Engineer: The binder covers a helical surface of the Albugo protein AlNc14C3G490, rich in glutamates with hydrophobic patches between them.

The target sequence, possibly one domain of the protein, is: MPTDSELLKVAALMVMRAKAIQNRLLTVQNSIRCESLEIEILEEETLNSENRLREIEIYIVEVQEDMDACHSGMTYQEYSSELRELQAERHGELDLLQQSFLMRKSHEEKKRELEVNEASLQTNLKELHMQCCNLWDWVSQTSQHAITPPLKCL

The starting minibinder, 88 residues long, is: SVTPAQREAYRRALRSVESPGERNAVRRAFRRANSPFSPGDRLRLREQLRQLLREEAGRGGDPEQALRSFREFLATASDEELEEFIRS

Co-folded model of the target and the binder:
């Protein structure tokens, strides 16, 4: 039969463990918020890159039309140089679009992992809270002294 | 994104000039006005924002507020402030 002193030590350890789980849960929840914000940023960047690619294609067509109409080698070289710059810019946007897609998938996977971890911590905390309530009910029924509930404030 | 009014103004400006240099200058001015950051600059800004969010979360702070503050900085900062920030 455990003594009142032994039961109070067990309750104190349960409170300490519950607080550790709560602190870890807050850290995981903040990480989930950050992952969600990074995904939002990458989705916005994807839309921006798609819009810029549409504009670049329009400019490329316009410069090609100017090139088709020119009769001078000097004039042709100026348009050819502009076209080369536009094609380089287009390539940069395509690279950024692919990078944004890959980074977004990485963040989505990490967010999923964090959400699994969050759910596990919430379950552990709920189970620990239930164990503390059961212990406190048993102590209250068998003890002649009032004992403060150890985890009711969680 | 380019509005219909901005595009019409661009097309008028382009029709009013004939030389390749002038036409290329009109195109570059319009592109710069509507897309002031290169892909490389946008990547650097994104990396700096990600670091800001990670630091705020590490302090137990408010990363949503950090994102709002960063967006306000981008909206109100001068060209010189933006260039300095990108270089950092």
């Amino acid at each position: 039969m455990p003594t009142d002193s032994e039961l109070l030590k067990v309750a104190a350890l349960m409170v300490m463990r519950a607080k550790a789980i709560q602190n870890r849960l807050l850290t995981v929840q903040n990480s989930i918020r950050c992952e969600s914000l990074e995904i939002e940023i990458l989705e916005e960047e994807t839309l921006n890159s798609e819009n810029r690619l549409r504009e670049i294609e329009i400019y490329i067509v316009e410069v090609q039309e100017d090139m088709d109409a020119c009769h001078s080698g000097m004039t042709y070289q100026e348009y050819s140089s502009e076209l080369r710059e536009l094609q380089a810019e287009r390539h940069g946007e395509l690279d950024l679009l692919q990078q944004s897609f890959l980074m977004r998938k990485s963040h989505e996977e990490k967010k999923r992992e964090l959400e699994v971890n969050e759910a596990s911590l919430q379950t552990n905390l709920k189970e620990l809270h239930m164990q503390c309530c059961n212990l406190w009910d048993w102590v209250s029924q068998t003890s002649q002294h009032a004992i403060t509930p150890p985890l009711k404030c969680l | 994104s380019v509005t219909p009014a901005q595009r019409e103004a661009y097309r008028r400006a382009l029709r009013s000039v004939e030389s390749p240099g002038e036409r290329n200058a009109v195109r570059r001015a319009f592109r710069r006005a509507n897309s002031p950051f290169s892909p490389g600059d946008r990547l650097r800004l994104r990396e700096q924002l990600r670091q800001l969010l990670r630091e705020e979360a590490g302090r137990g702070g408010d990363p949503e507020q950090a994102l709002r503050s960063f967006r306000e900085f981008l909206a109100t900062a001068s060209d010189e402030e933006l260039e300095e920030f990108i270089r950092s």

How do they fit together?

Analyst: Binder helices 1 and 2 lie around target Y59, Y79 and nearby acids, while helices 3 and 4 cover the region around target I41 and L96. Binder arginines supply most of the salt bridges. All structures and effects on binding here are computed, not measured.

Engineer: We begin with V2K/R42N. What happens?

Analyst: Predicted binding is much weaker. In the parent, the best design so far, V2 rests against target E55, and R42 in helix 3 touches target S49, R52 and L96 while pairing with E93. Asparagine lacks that reach and charge, but the variant has no reliable placement, and either mutation could be responsible.

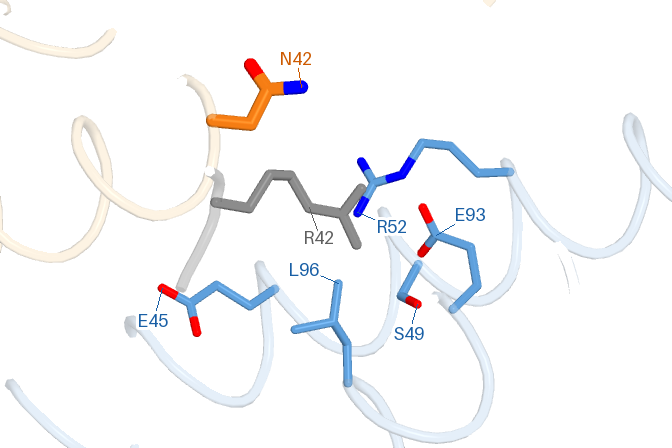
R42N, with the old side chain gray, the new one orange, and target S49, R52, E93 and L96 blue. Only one of the repeated predictions is pictured each time, with dashes for its possible hydrogen bonds; the text counts only contacts that most of the models share.

Engineer: What about L49M/R50K/E64A?

Analyst: Predicted binding is about the same, so the parent stays. In helix 3, M49 still meets target I41, and K50 keeps the salt bridge to target E38. In helix 4, A64 gives up a bridge to target R33, which seems dispensable in this combination.

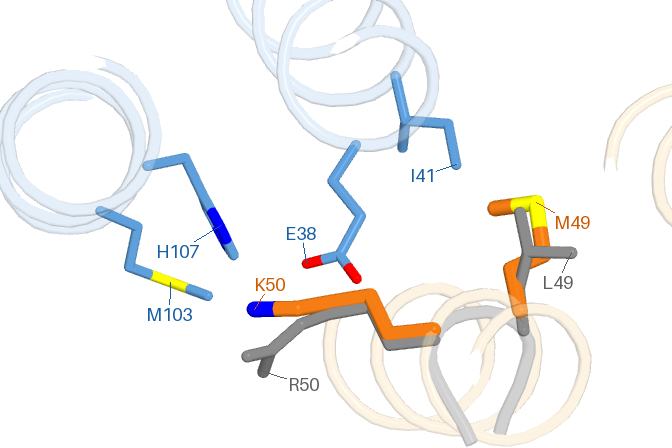
R50K and L49M beside target E38, I41 and M103.

Engineer: And R27K/R46K/E64D?

Analyst: Far weaker predicted binding, although every charge is preserved. K27 and D64 keep their salt bridges but lose packing against target V63 and L37, respectively. K46 loses arginine's hydrogen bonds to target Q99 and S100. Side-chain length and shape apparently matter alongside charge.

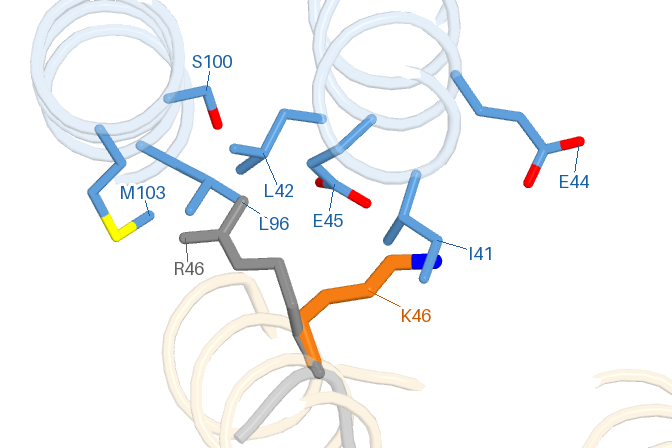
R46K among target I41, L42, E45 and S100.

Engineer: How does R54H/L67I fare?

Analyst: Predicted binding is essentially unchanged, and neither mutation is kept. H54 in helix 3 hydrogen-bonds to target E38, which the arginine only grazes. In helix 4, position 67 trades target I41 for L37, and R71 loses its bridge to target E40. The gains and losses may cancel.

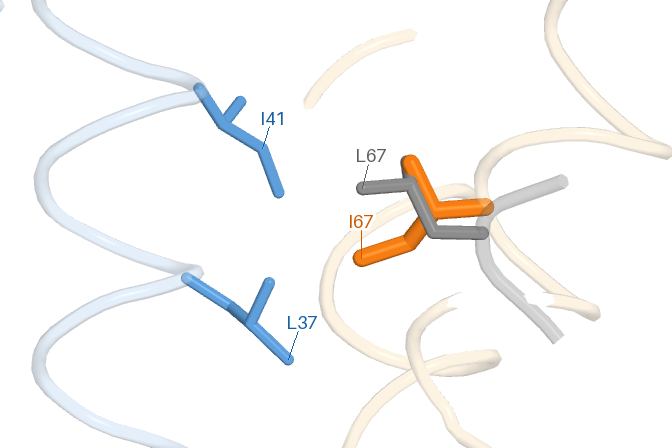
L67I beside target L37 and I41.

Engineer: What does R42E/R46T/P63V do?

Analyst: It makes predicted binding much weaker, with no dependable bound structure. Glutamate at 42 would face the acidic target E93, and threonine at 46 is probably too short to reach target Q99 and S100. Replacing P63, which sits against target C34 and L37, may also contribute.

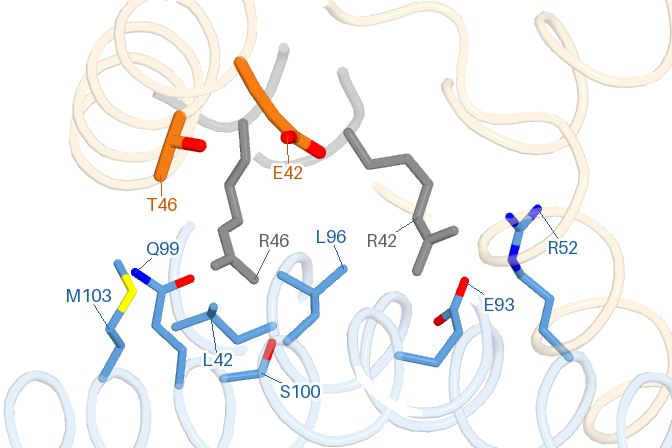
R42E and R46T overlaid on the parent's pose, with target R52, E93, Q99 and S100.

Engineer: Next is R23H/R28E/L43A.

Analyst: Predicted binding holds level, and the parent remains. In helix 2, H23 swaps a bridge to target D66 for a hydrogen bond to target Y79. Position 28 lets go of target E82 and E85, but binder R27 picks up E82, perhaps compensating. A43 keeps little of leucine's contact with target Q99.

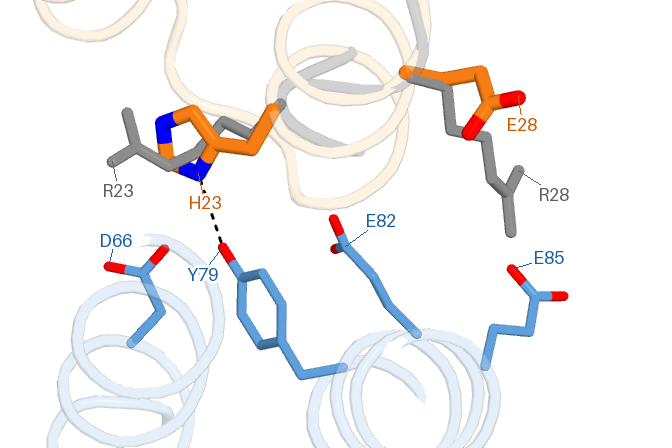
R23H and R28E with target D66, Y79, E82 and E85.

Engineer: And R28Y/R42W/R50H?

Analyst: Predicted binding is far weaker, and the binder cannot be placed with confidence. The replaced arginines pair with target E82, E85, E93 and E38. Aromatic rings are presumably poor substitutes for flexible positive side chains along so acidic a surface.

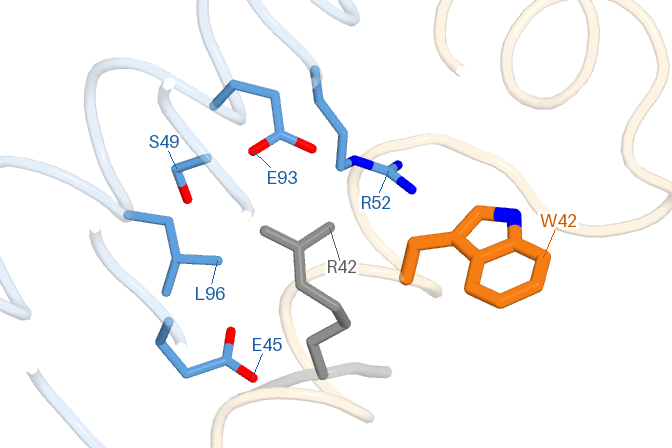
R42W overlaid on the parent's pose, near target R52, E93 and L96.

Engineer: What comes of P20A/L53M?

Analyst: Predicted binding is stronger, and this becomes the parent. In helix 2, A20 retains proline's packing against target E78 and Y79, though not T75. In helix 3, L53 only brushes the target, whereas M53 settles against target I41. Flexible methionine may fit that hydrophobic patch better, but the two effects are not separated.

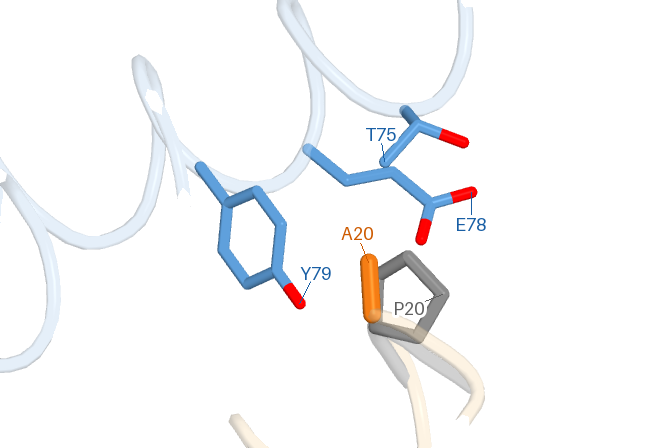
P20A beside target T75, E78 and Y79.

Engineer: On that parent, how about A20I/R27Y/R46S?

Analyst: Much weaker predicted binding, without a trustworthy pose. The parent's R27 bridges target E62 and D66, and its R46 bonds to target Q99 and S100. Tyrosine lacks the charge and serine the length, which plausibly matters. Isoleucine also adds bulk beside target E78 and Y79.

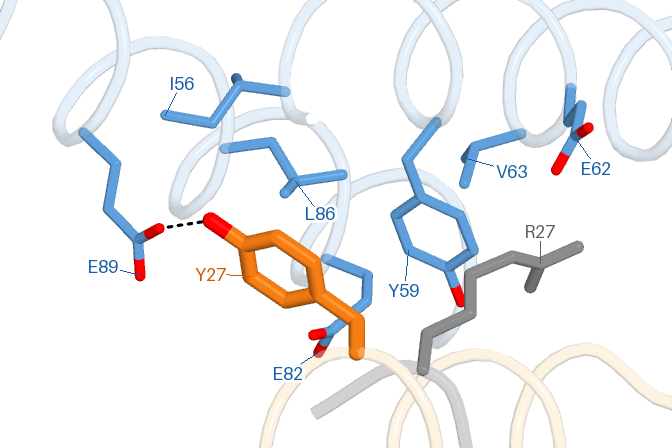
R27Y among target Y59, E62, V63 and E82.

Engineer: What about R28Q/R31D/L49K?

Analyst: Predicted binding becomes far weaker, and no clear arrangement emerges. R31 in helix 2 lies against target Y59 and L86 and bridges E82 and E89, acids that would likely repel aspartate. Q28 removes another positive charge there, while K49 puts a charge beside the hydrophobic target I41.

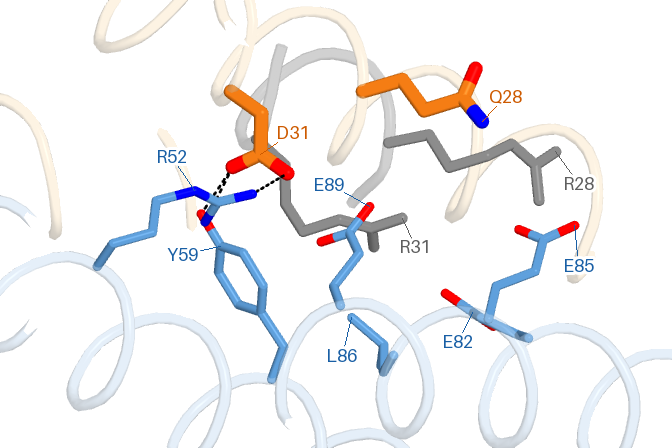
R31D and R28Q with target Y59, E82, E85 and E89.

Engineer: The next round is S35F/L43A/R50Q.

Analyst: This gives stronger predicted binding, and all three mutations carry forward. Loop residue 35 exchanges a hydrogen bond to target R52 for packing across both R52 and E55, whose carbon stems can support a ring. A43 largely withdraws from target L96 and Q99. Q50 holds target E38 by a hydrogen bond instead of a salt bridge, and binder R46 gains a bridge to target E45. No single mutation can take the credit.

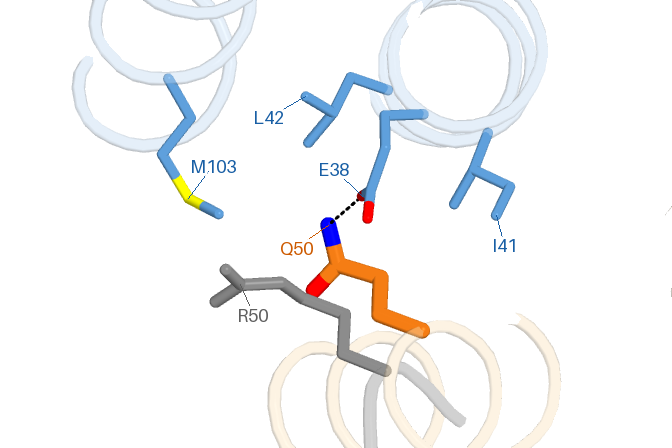
R50Q near target E38, L42 and M103.

Engineer: How does L49W/E64G compare with that?

Analyst: Predicted binding is weaker. W49 meets target I41 just as leucine does, gaining no new partner for its bulk. G64 loses the bridge to target R33 and most contact with target L37. Since alanine is tolerated there earlier, lost packing or glycine's poor helix propensity may matter more than the bridge.

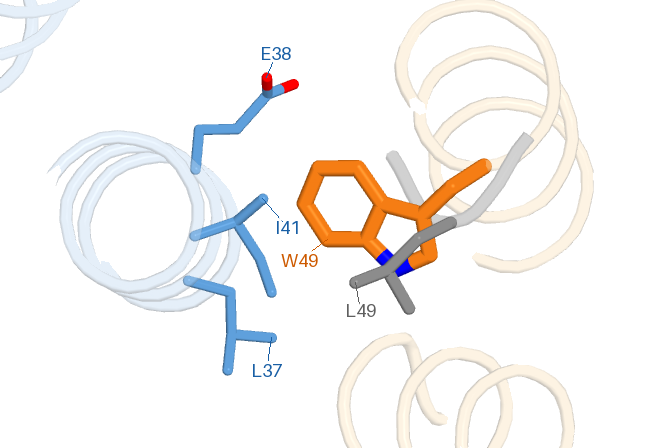
L49W beside target L37, E38 and I41.

Engineer: And R28V/F30M?

Analyst: Predicted binding is much weaker, and the binder shifts. V28 loses target E82 and E85, M30 loses target Y59, and binder Y10 comes away from target Y59 and E62. An earlier round tolerates losing R28, so suspicion falls on the aromatic packing of F30, though this pair does not isolate it.

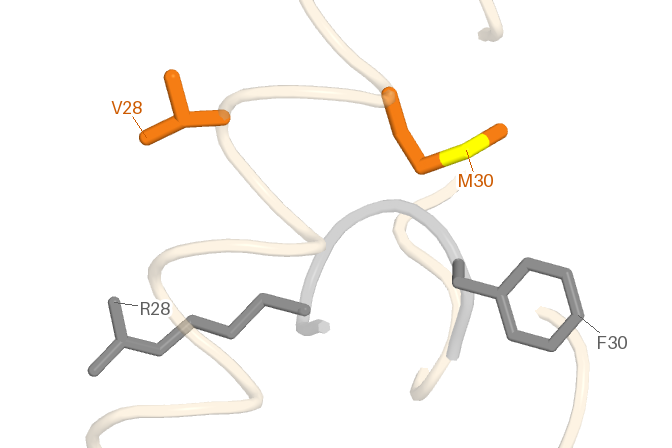
R28V and F30M, with the parent overlaid on the variant's pose.

Engineer: What happens with N24I/D41E/G58A?

Analyst: There is no appreciable change in predicted binding, so the parent stands. I24 replaces a hydrogen bond to the backbone of target E78 with packing, and still touches target Y79 and E82. Positions 41 and 58 in helix 3 make no lasting target contact before or after.

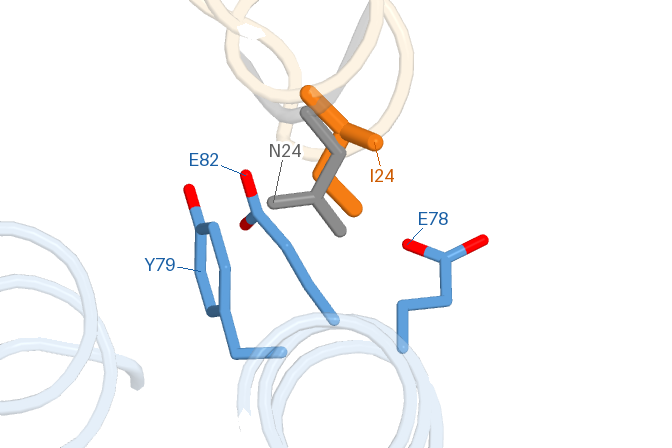
N24I with target E78, Y79 and E82.

Engineer: How about R46F/R54G?

Analyst: Predicted binding ends up far weaker, with the pose unresolved. In this parent, R46 lies against target I41 and M103, bridges E45 and hydrogen-bonds to Q99. Phenylalanine could imitate only the packing. G54 removes a bridge to target E38 and may loosen helix 3.

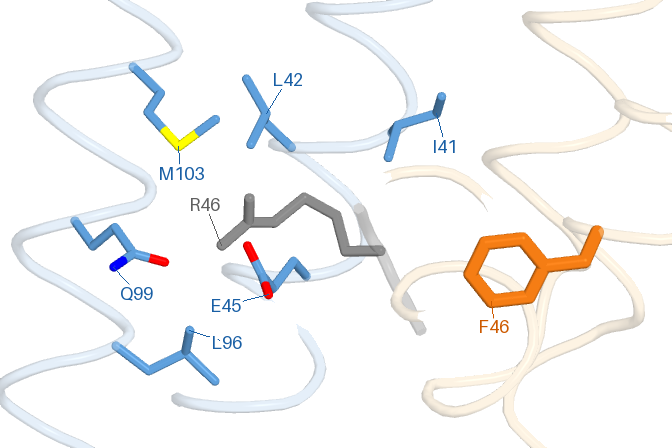
R46F overlaid on the parent's pose, among target I41, E45, Q99 and M103.

Engineer: What does A20S/Q50R/R71A give?

Analyst: Much weaker predicted binding. S20 adds a hydrogen bond to target E78 and R50 restores a bridge to target E38, but A71 in helix 4 loses the bridges to target E40 and E44. Binder R46 also parts from target E45. Those losses probably outweigh the gains.

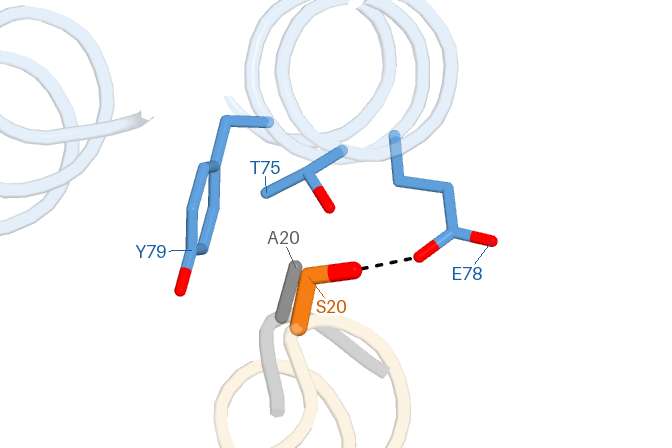
A20S beside target T75, E78 and Y79.

Engineer: And R31I/R46I/R54E?

Analyst: Predicted binding is far weaker, and no convincing complex appears. Isoleucines cannot replace the bridges from R31 to target E82 and E89, or from R46 to target E45. E54 would also set a negative charge beside target E38, likely turning attraction into repulsion.

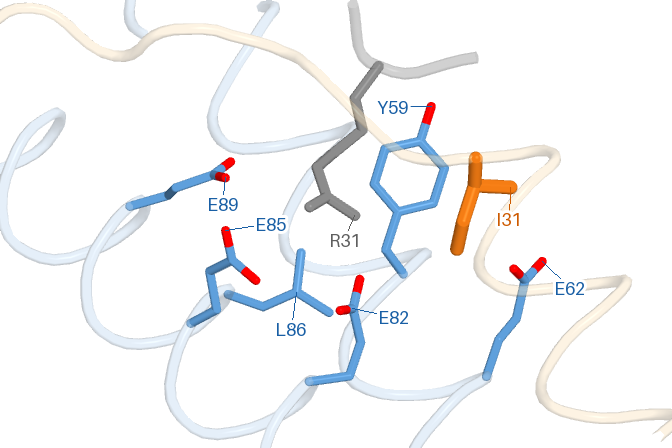
R31I overlaid on the parent's pose, with target Y59, E82, L86 and E89.

Engineer: What about R7Q/F35L?

Analyst: That pair makes predicted binding weaker. Q7 in helix 1 loses the salt bridge to target E55, and L35 still touches target R52 but no longer E55. Binder V2 leaves it too, suggesting that this glutamate is worth covering.

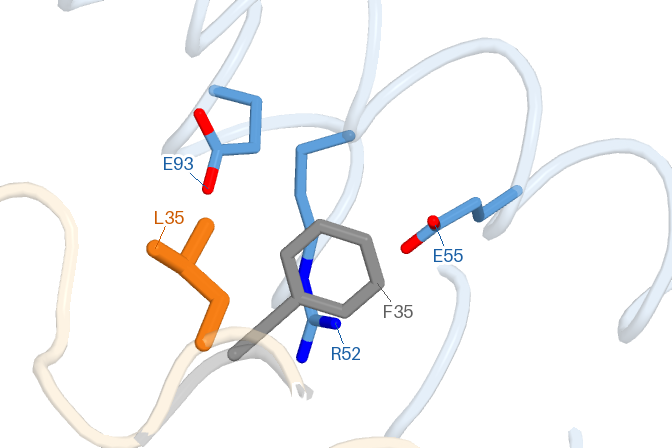
F35L near target R52, E55 and E93.

Engineer: Which design is best overall?

Analyst: The one carrying P20A/S35F/L43A/R50Q/L53M, with a confidently modelled interface and much stronger predicted binding than the start.

Its sequence is: SVTPAQREAYRRALRSVESAGERNAVRRAFRRANFPFSPGDRARLREQLQQLMREEAGRGGDPEQALRSFREFLATASDEELEEFIRS

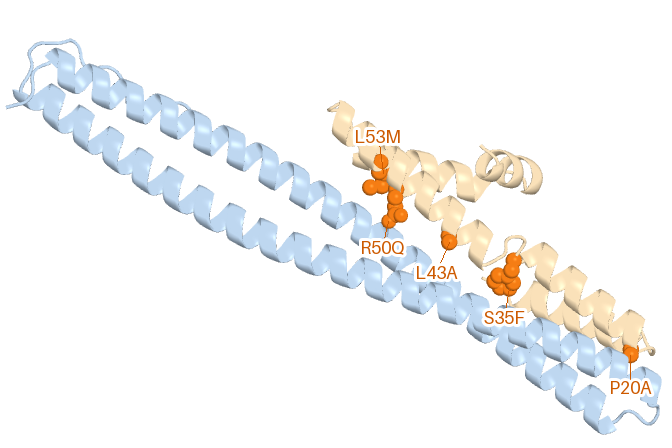
The final complex, with the target pale blue, the binder pale orange and side chains that differ from the start as orange spheres.

Engineer: So what does this target want from a binder?

Analyst: The predictions favor arginines that pair with acids while packing their stems against the surface. Binder R27 serves target E62 and D66, R31 serves target E82 and E89, R42 serves target E93, and R46 serves target E45 and Q99. Every variant replacing one has much weaker predicted binding, though always with other mutations present. Binder R7 and R71 also look worth keeping.

Between the charges, they favor aromatic binder residues Y10 and F30 against target Y59, F35 across target R52 and E55, and hydrophobic binder residues 49, 53 and 67 around target I41. Alanine suits binder positions 20 and 43, and glutamine suits 50, at least in these combinations. Binder positions 23, 24 and 28 appear more forgiving.

The predictions argue against acids at binder positions 31 and 42, against short or purely hydrophobic replacements for the central arginines, and tentatively against glycine in the contacting helices. Even lysine should not be assumed to stand in for an arginine that also packs and hydrogen-bonds.